Interviewer: The target is a DUF5348 domain-containing protein from Paenibacillaceae: MIGQWNKMTYDRDAACWVVQLVGGVYGLHCGEFMEIRVGDRGIPCRLELDRDWYVVMREACFYLRKKDYYQVKI

The starting nanobody, numbered sequentially along its chain, is: QVQLQESGGGLVQPGGSLTLSCAASGYTDGIVFMGWFRQAPGKENEGVAAIFVKIGYITYADSVKGRFTISRDNAKDTVYLRMNSLKPEDTAIYYCASLRYHRSTGSRTRYWGQGTQVTVSS

Predicted complex (target, then binder):
């Protein structure tokens, strides 16, 4: 069964990443726990901020690009 | 549908230890993660530690690595946060949080406890 993915984008006015949900927009905090889509899989991760935003997962981390959007489960 | 109840907070001296617990009750099938957030006075909420239950992935905020340990009792739907070497900076309200996936609808719901105060002061 395919789970629902939600669009995560950077909100420059709020200076944080936000997730589009059915009932509204959820602003993410530093340390947020989520699943982020890589290919066709959802990878558990933690959202962090140190100079720039990045996600930390079991075997990797990568910086988020503010011009891009990501698919997450939150 | 899911209720989260924290316990174990309190006043402790720097260098001391506390163990928080969070019991989940109600319809607990489909839990994606259980974990802890904290909010210090005048600060934004921040994630502290979580267990993603399917694959057993455990993650910690950098500020607590090596000092805090999260664990889960699968039989009781309970997670624990063992906090050692506590610092005044760890003073906060600690909230248990969980994300539940509903297979029948594909929807997700995030649940929060009411919080438990941890104060680290001499």
């Amino acid at each position: 069964m395919i789970g629902q993915w939600n669009k995560m984008t950077y909100d420059r006015d709020a200076a944080c990443w936000v997730v589009q949900l059915v009932g509204g927009v959820y602003g993410l905090h530093c340390g947020e726990f989520m699943e982020i889509r890589v290919g066709d899989r959802g990878i558990p991760c933690r959202l962090e901020l140190d100079r720039d935003w990045y996600v930390v997962m079991r075997e990797a981390c990568f910086y988020l690009r503010k011009k891009d959007y990501y698919q997450v489960k939150i | 549908q899911v209720q989260l109840q924290e316990s174990g907070g309190g006043l402790v001296q720097p260098g001391g230890s506390l163990t928080l617990s969070c019991a989940a009750s109600g319809y607990t099938d489909g839990i994606v993660f259980m974990g802890w957030f904290r909010q210090a006075p005048g600060k934004e909420n921040e994630g502290v530690a979580a267990i993603f239950v399917k694959i057993g992935y455990i993650t910690y905020a950098d500020s607590v690595k090596g000092r805090f340990t999260i664990s889960r009792d699968n039989a009781k739907d309970t997670v624990y946060l063992r906090m050692n070497s506590l610092k005044p900076e760890d003073t906060a309200i600690y909230y248990c949080a969980s994300l539940r996936y509903h297979r029948s609808t594909g929807s997700r719901t995030r649940y929060w406890g009411q919080g438990t105060q941890v104060t680290v002061s001499s």

Designer: All structures and effects on binding here are computational predictions, not measurements.

Interviewer: We begin with methionine in place of the binder's Leu99, serine in place of Tyr101 and tyrosine in place of Arg108, all in CDR3. On the target, Leu99 rests against Ile74, Tyr101 grazes Ile2 and Gly3, and Arg108 lies against the like-charged Lys73. Is binding better?

Designer: No, it's predicted to be worse. The variant has no reliable placement on the target, so I can't single out an edit. The start remains the working design.

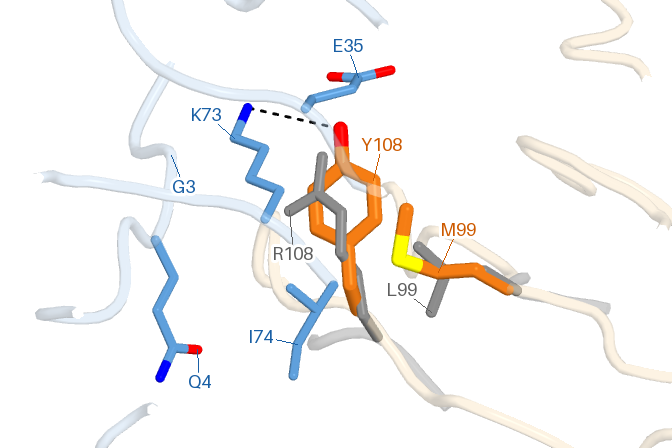
The edits at binder Leu99 and Arg108 near target Lys73 and Ile74, with old side chains gray, new ones orange and target residues blue. Each close-up shows one of several predicted models, with close polar atoms joined by dashes; the description keeps to bonds found in a majority of the models.

Interviewer: Is arginine in place of Val32, a CDR1 residue that just brushes target Glu35, deleterious?

Designer: Yes, it's predicted to be, and it is dropped. Arginine could pair with glutamate, but no dependable pose emerges, and the contacts don't say why.

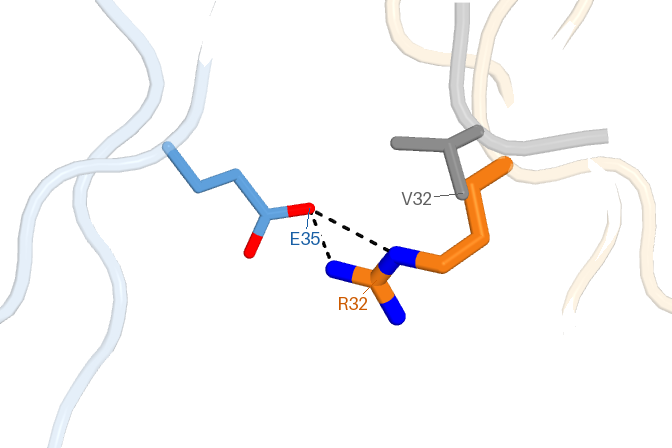
Arginine in place of binder Val32, beside target Glu35.

Interviewer: Take histidine in place of Phe33, glycine in place of Tyr57 and lysine in place of Gly106. Binder Phe33 packs against the target's own Phe33, and Gly106 skims target Gln4. Tyr57, in CDR2, covers target Pro44, Met57 and Arg58 and hydrogen-bonds to the Val56 backbone. Enhancing, neutral or detrimental?

Designer: Detrimental to predicted affinity, so we discard them. The pose becomes uncertain. Losing the broad ring at 57 is a plausible cause, though nothing isolates it.

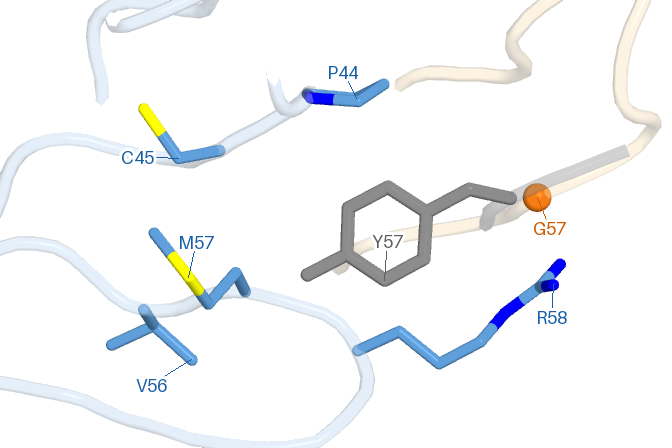
Glycine in place of binder Tyr57, overlaid on the earlier pose near target Pro44, Val56, Met57 and Arg58.

Interviewer: Next come leucine in place of Ile55, arginine in place of Gly106 and tyrosine in place of Arg108. Ile55 touches target Pro44 and hydrogen-bonds through its backbone to Arg58; the other two sit by target Gln4 and Lys73. Does binding improve?

Designer: It's predicted to be about unchanged, and the working design stays. Leu55 keeps the same contacts, and Arg106 still only skims Gln4. Tyr108 replaces the charge repulsion with a hydrogen bond to Lys73, and binder Val32 settles against target Glu35, without net benefit.

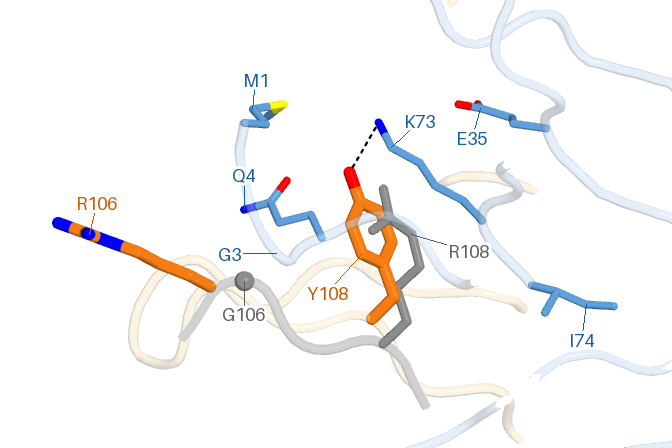
Tyrosine in place of binder Arg108 and arginine in place of Gly106, near target Gln4, Glu35, Lys73 and Ile74.

Interviewer: Does serine in place of Tyr101 hurt on its own, given that ring's light touch on target Ile2 and Gly3?

Designer: No, it's computed to be neutral, and isn't kept. Serine makes no lasting contact, which suggests the ring contributes little here.

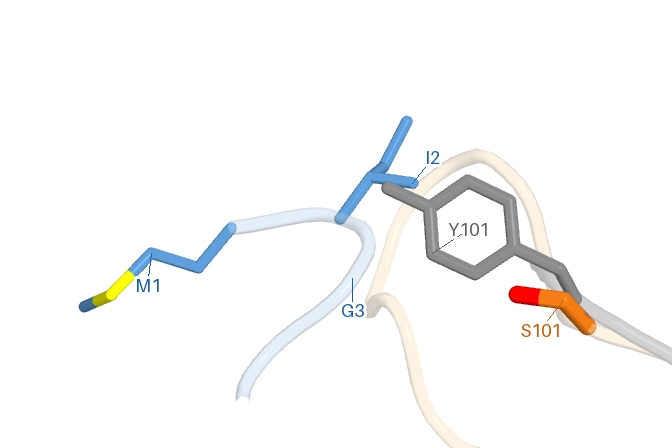
Serine in place of binder Tyr101, near target Met1, Ile2 and Gly3.

Interviewer: How would you classify methionine alone in place of Leu99, which leans on target Ile74?

Designer: Neutral in the prediction, so leucine stays. Methionine reaches Ile74 too, and one flexible hydrophobic side chain apparently substitutes for the other.

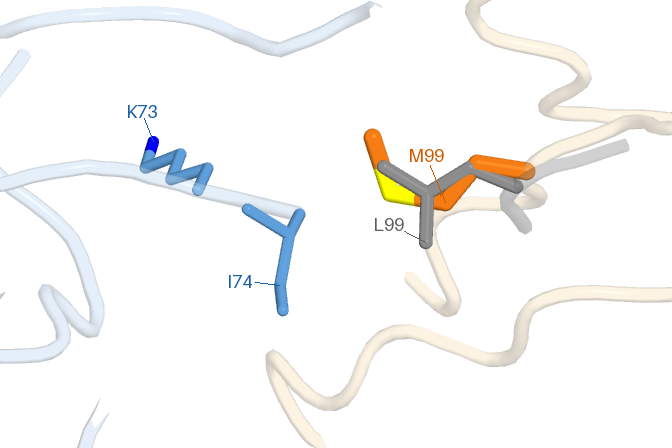
Methionine in place of binder Leu99, beside target Lys73 and Ile74.

Interviewer: In CDR2, consider leucine in place of Ala50, phenylalanine in place of Ile55 and aspartate in place of Thr59. On the target, Ala50 and Thr59 touch Phe33, Thr59 also hydrogen-bonds to Arg46, and Ile55 meets Pro44 and Arg58. Is binding better?

Designer: It's modelled as worse, and we keep none of them. No clear binding mode remains. The larger side chains may crowd the interface, or aspartate may be too polar beside target Phe33.

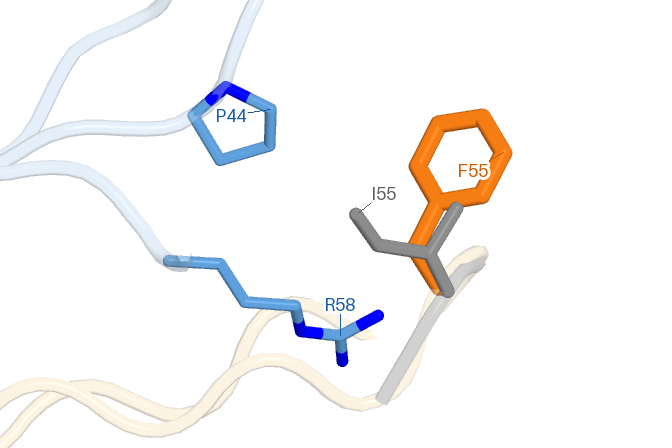
Phenylalanine in place of binder Ile55, overlaid on the earlier pose near target Pro44 and Arg58.

Interviewer: Is tyrosine in place of Thr109, a CDR3 residue with no stable target contact, harmful?

Designer: No, the expected effect is neutral, and threonine stays. Tyrosine finds no partner either, which probably explains it.

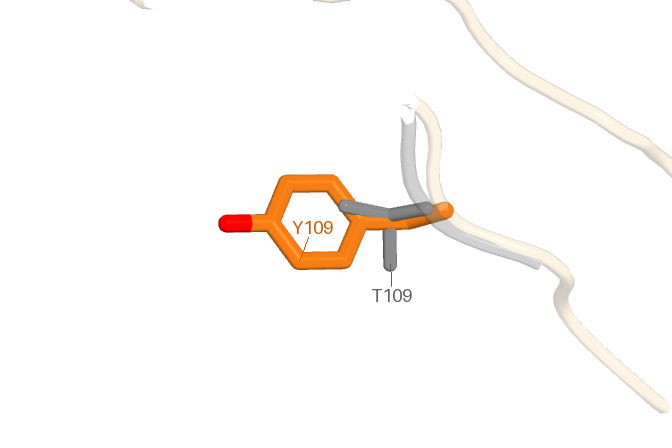
Tyrosine in place of binder Thr109, with no target residue close enough to draw.

Interviewer: Where would you put histidine in place of Val32, at the fringe of target Glu35?

Designer: Among the predicted detrimental edits, so it goes. As with arginine, the pose is unreliable. Larger polar residues may fit poorly in this version of CDR1, though valine's faint contact doesn't explain it.

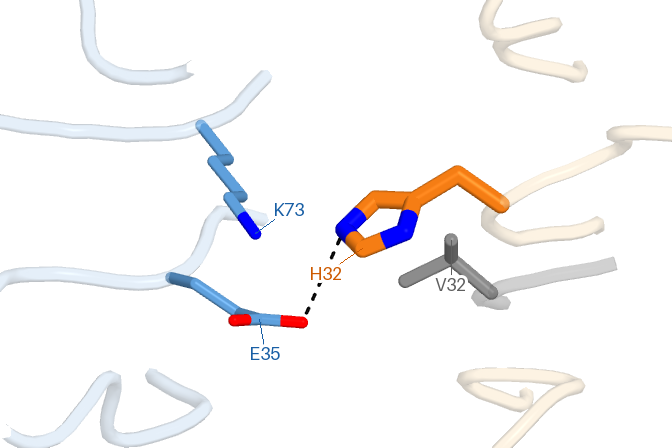
Histidine in place of binder Val32, near target Glu35 and Lys73.

Interviewer: Now glutamate in place of Phe33, serine in place of Ala50 and serine in place of Arg103. The first two pack against target Phe33, while CDR3's Arg103 has no regular partner. Any better?

Designer: No, predicted binding is worse, and the set is dropped. There is no trustworthy pose. Charged and polar groups probably suit the target's aromatic ring poorly, but the edits aren't separated.

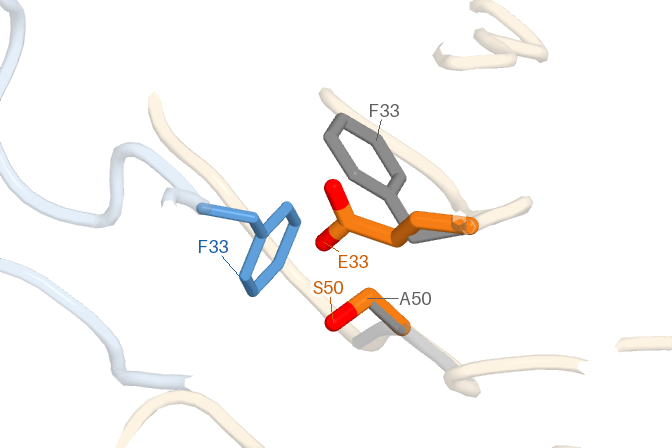
Glutamate in place of binder Phe33 and serine in place of Ala50, overlaid on the earlier pose beside target Phe33.

Interviewer: Is isoleucine alone in place of binder Phe33, against target Phe33, deleterious?

Designer: Yes, by prediction, so phenylalanine stays. The binder again lacks a convincing placement. Hydrophobicity alone seems insufficient, and isoleucine's branching near the backbone may be the wrong shape.

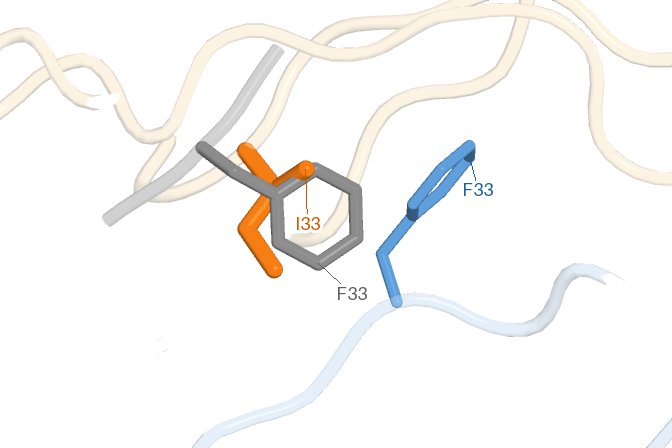
Isoleucine in place of binder Phe33, beside target Phe33.

Interviewer: Classify serine in place of Ala50, phenylalanine in place of Tyr57 and tryptophan in place of Tyr101. On the target, Ala50 touches Phe33, Tyr57 covers the Pro44 patch and bonds to Val56, and Tyr101 grazes Ile2 and Gly3.

Designer: Detrimental as computed, leaving the working design unchanged. The pose is unresolved. Both variants with Ser50 fare badly, hinting that a hydroxyl is unwelcome there, but both carry other edits.

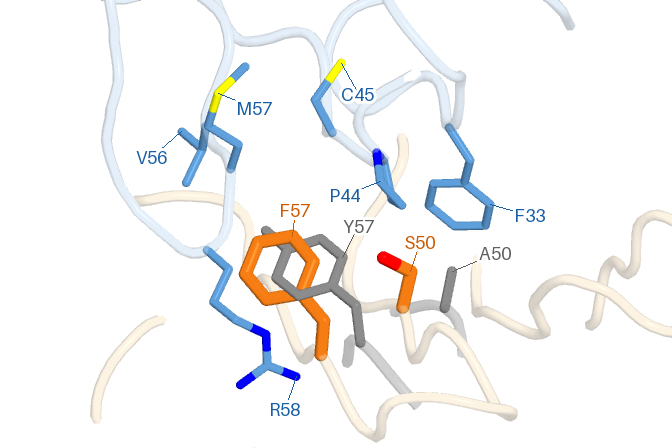
Phenylalanine in place of binder Tyr57 and serine in place of Ala50, near target Phe33, Pro44, Val56 and Met57.

Interviewer: What about arginine in place of Val32, alanine in place of Phe33 and aspartate in place of Ile55? Their target neighbours are Glu35, Phe33, and Pro44 with Arg58, respectively. Is binding better?

Designer: Better, yes, in the prediction, and this becomes the working design. Arg32 forms a salt bridge with target Glu35, and Asp55 forms one with Arg58 while keeping its backbone hydrogen bond. Ala33 still touches target Phe33. Binder Ala97 and Leu99 now reach that ring as Thr59 leaves it, and Leu99 also meets target Met34.

Alanine may make room for the ring to nestle in, while the charges match on either side. No edit earns the credit alone, and since Arg32 by itself is unfavorable, its surroundings seem to matter.

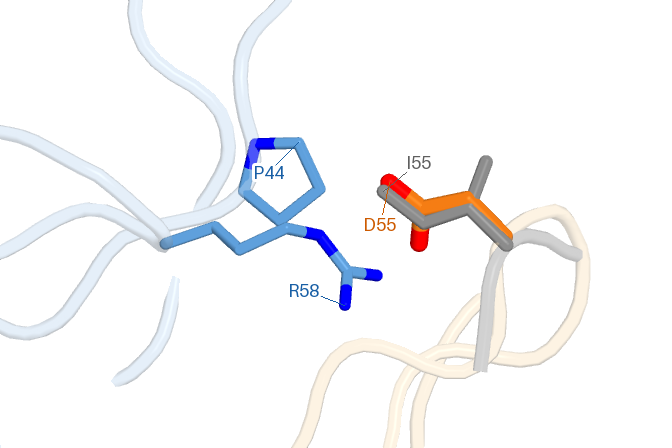
Aspartate in place of binder Ile55, near target Pro44 and Arg58.

Interviewer: On that design come serine in place of Gly35, isoleucine in place of Leu99 and lysine in place of Ser107. Gly35 skirts target Phe33, Leu99 packs against Phe33, Met34 and Ile74, and Ser107 brushes Asn6 and Val22. Are they deleterious?

Designer: Yes, strongly so in the prediction, and they are discarded. No credible pose survives. Added bulk at 35 or altered branching at 99 might disturb the fit around target Phe33.

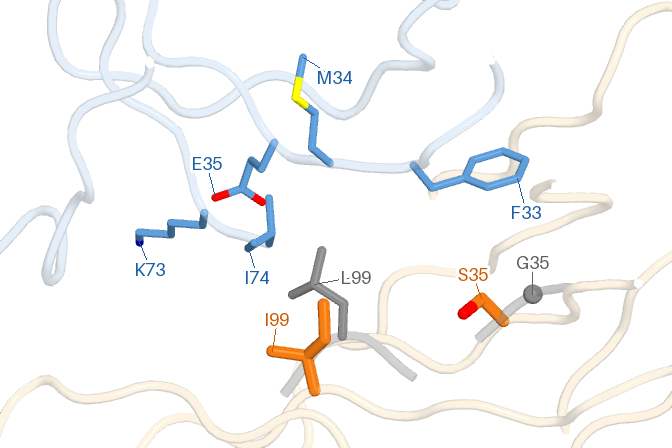
Isoleucine in place of binder Leu99 and serine in place of Gly35, near target Phe33, Met34 and Ile74.

Interviewer: Then aspartate in place of Tyr57, aspartate in place of Ser107 and histidine in place of Arg110. Tyr57 covers the target's Pro44 patch, and Ser107 brushes Asn6 and Val22. Arg110, in CDR3, salt-bridges to target Glu32, packs against Phe33 and Ile74, and hydrogen-bonds to their backbones. Which category?

Designer: Detrimental, with a large predicted loss, so none is kept. The placement is uncertain. Aspartate lacks a ring's packing surface and histidine lacks arginine's reach and dependable charge, so either could be responsible.

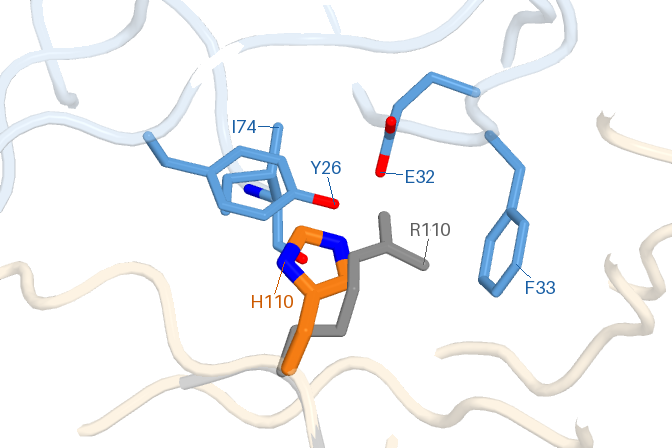
Histidine in place of binder Arg110, overlaid on the earlier pose near target Tyr26, Glu32, Phe33 and Ile74.

Interviewer: Does binding improve with glycine in place of Lys54, a CDR2 residue without a consistent target contact?

Designer: Yes, it's predicted to, and Gly54 joins the working design. Glycine makes no steady contact either, so contacts don't explain the gain. It might ease the loop's turn beside Asp55.

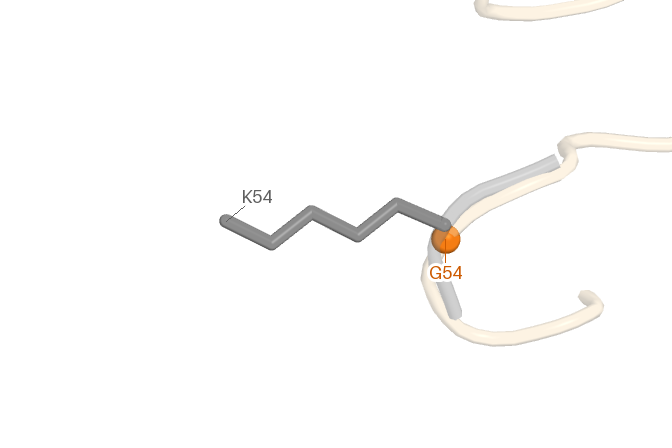
Glycine in place of binder Lys54, with no target residue close enough to draw.

Interviewer: Is tyrosine in place of Thr109 deleterious now that the threonine grazes target Leu21?

Designer: Yes, this time it's modelled as deleterious, and threonine stays. Tyr109 hydrogen-bonds to the target's Val22 backbone and lies against Gly23 and Gly24, but the binder adopts a different pose. Those contacts may come at the expense of a better overall fit.

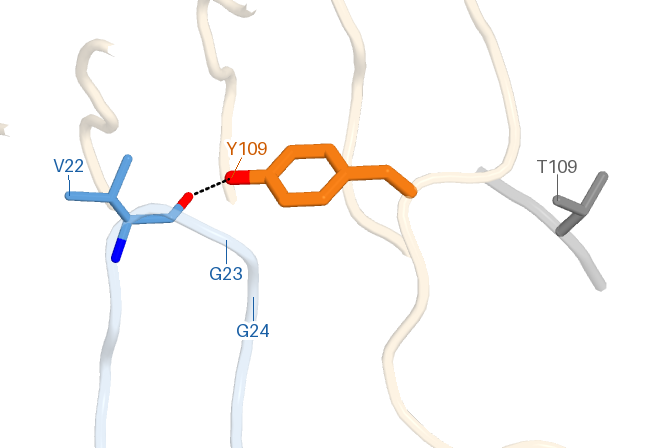
Tyrosine in place of binder Thr109 near target Val22, Gly23 and Gly24, with the old binder overlaid on the new pose.

Interviewer: Classify phenylalanine in place of Tyr57, serine in place of Tyr101 and tyrosine in place of Arg108. Tyr57 still covers the target's Pro44 patch and bonds to Val56. Tyr101 now packs against target Ile2, Gly3 and Lys73, with hydrogen bonds to the first two backbones. Arg108 has no stable partner.

Designer: Enhancing, with a large predicted gain, and all three are kept. Phe57 loses the hydrogen bond but adds target Cys45 to its packing. Ser101 lets go of the target, while Tyr108 hydrogen-bonds to Glu35 and packs against it, Lys73 and Ile74. Binder Leu99 loses Met34, and Arg110 loses its packing on Phe33 and its bond to Ile74.

Removing the ring at 101 may free space by Lys73 for the ring at 108. That is an inference, and each edit also appears in earlier variants that bring no gain.

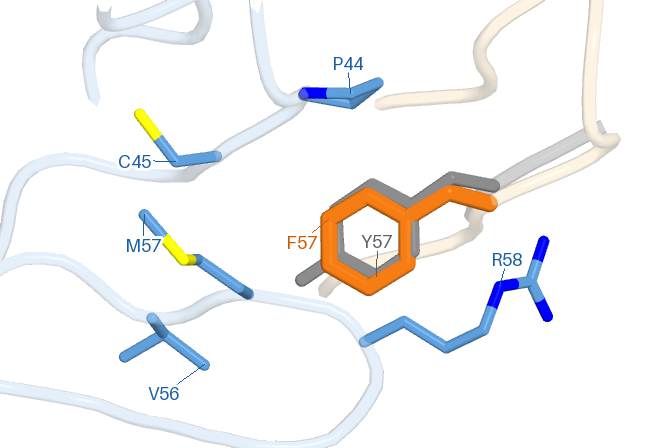
Phenylalanine in place of binder Tyr57, against target Pro44, Cys45, Val56, Met57 and Arg58.

Interviewer: Which design is best overall?

Designer: This one, which combines Arg32, Ala33, Gly54, Asp55, Phe57, Ser101 and Tyr108. It has a confidently modelled interface and far better predicted binding than the start: QVQLQESGGGLVQPGGSLTLSCAASGYTDGIRAMGWFRQAPGKENEGVAAIFVGDGFITYADSVKGRFTISRDNAKDTVYLRMNSLKPEDTAIYYCASLRSHRSTGSYTRYWGQGTQVTVSS

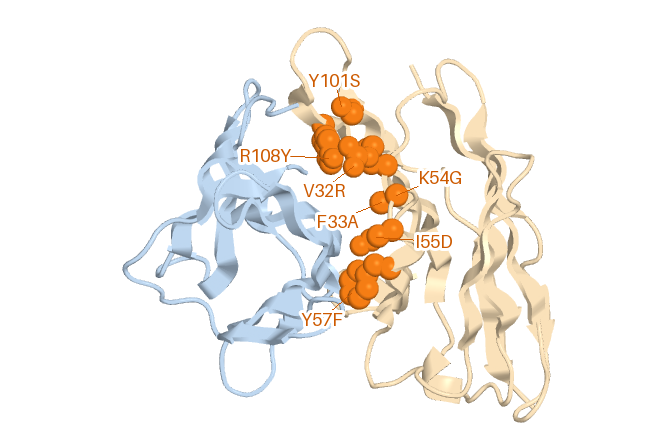
The final complex, with the target pale blue, the binder pale orange and side chains that differ from the start as orange spheres.

Interviewer: So what does this target want from a binder?

Designer: The predictions favor a nonpolar pocket for target Phe33, lined by the binder's small Ala33, Ala50 and Ala97 and larger Phe37, Phe52 and Leu99. They favor an aromatic ring at binder 57 over target Pro44, Cys45 and Met57, and a tyrosine at 108 against target Glu35, Lys73 and Ile74, alongside a small residue at 101.

Around that core, they favor complementary charges, with binder Asp55 facing target Arg58 and binder Arg110 facing target Glu32, plus glycine at binder 54. The framework contributes too, with Gly47 hydrogen-bonding to the backbone of target Cys30. Binder Arg32 arrives in a favorable combination, but its salt bridge isn't among the final contacts.

They disfavor isoleucine at binder 33, histidine or arginine alone at 32, and tyrosine at 109 in the improved design. Less certainly, since these come in groups, avoid polar residues in the pocket, extra bulk at 35 or 50, and losing the ring at 57 or the arginine at 110.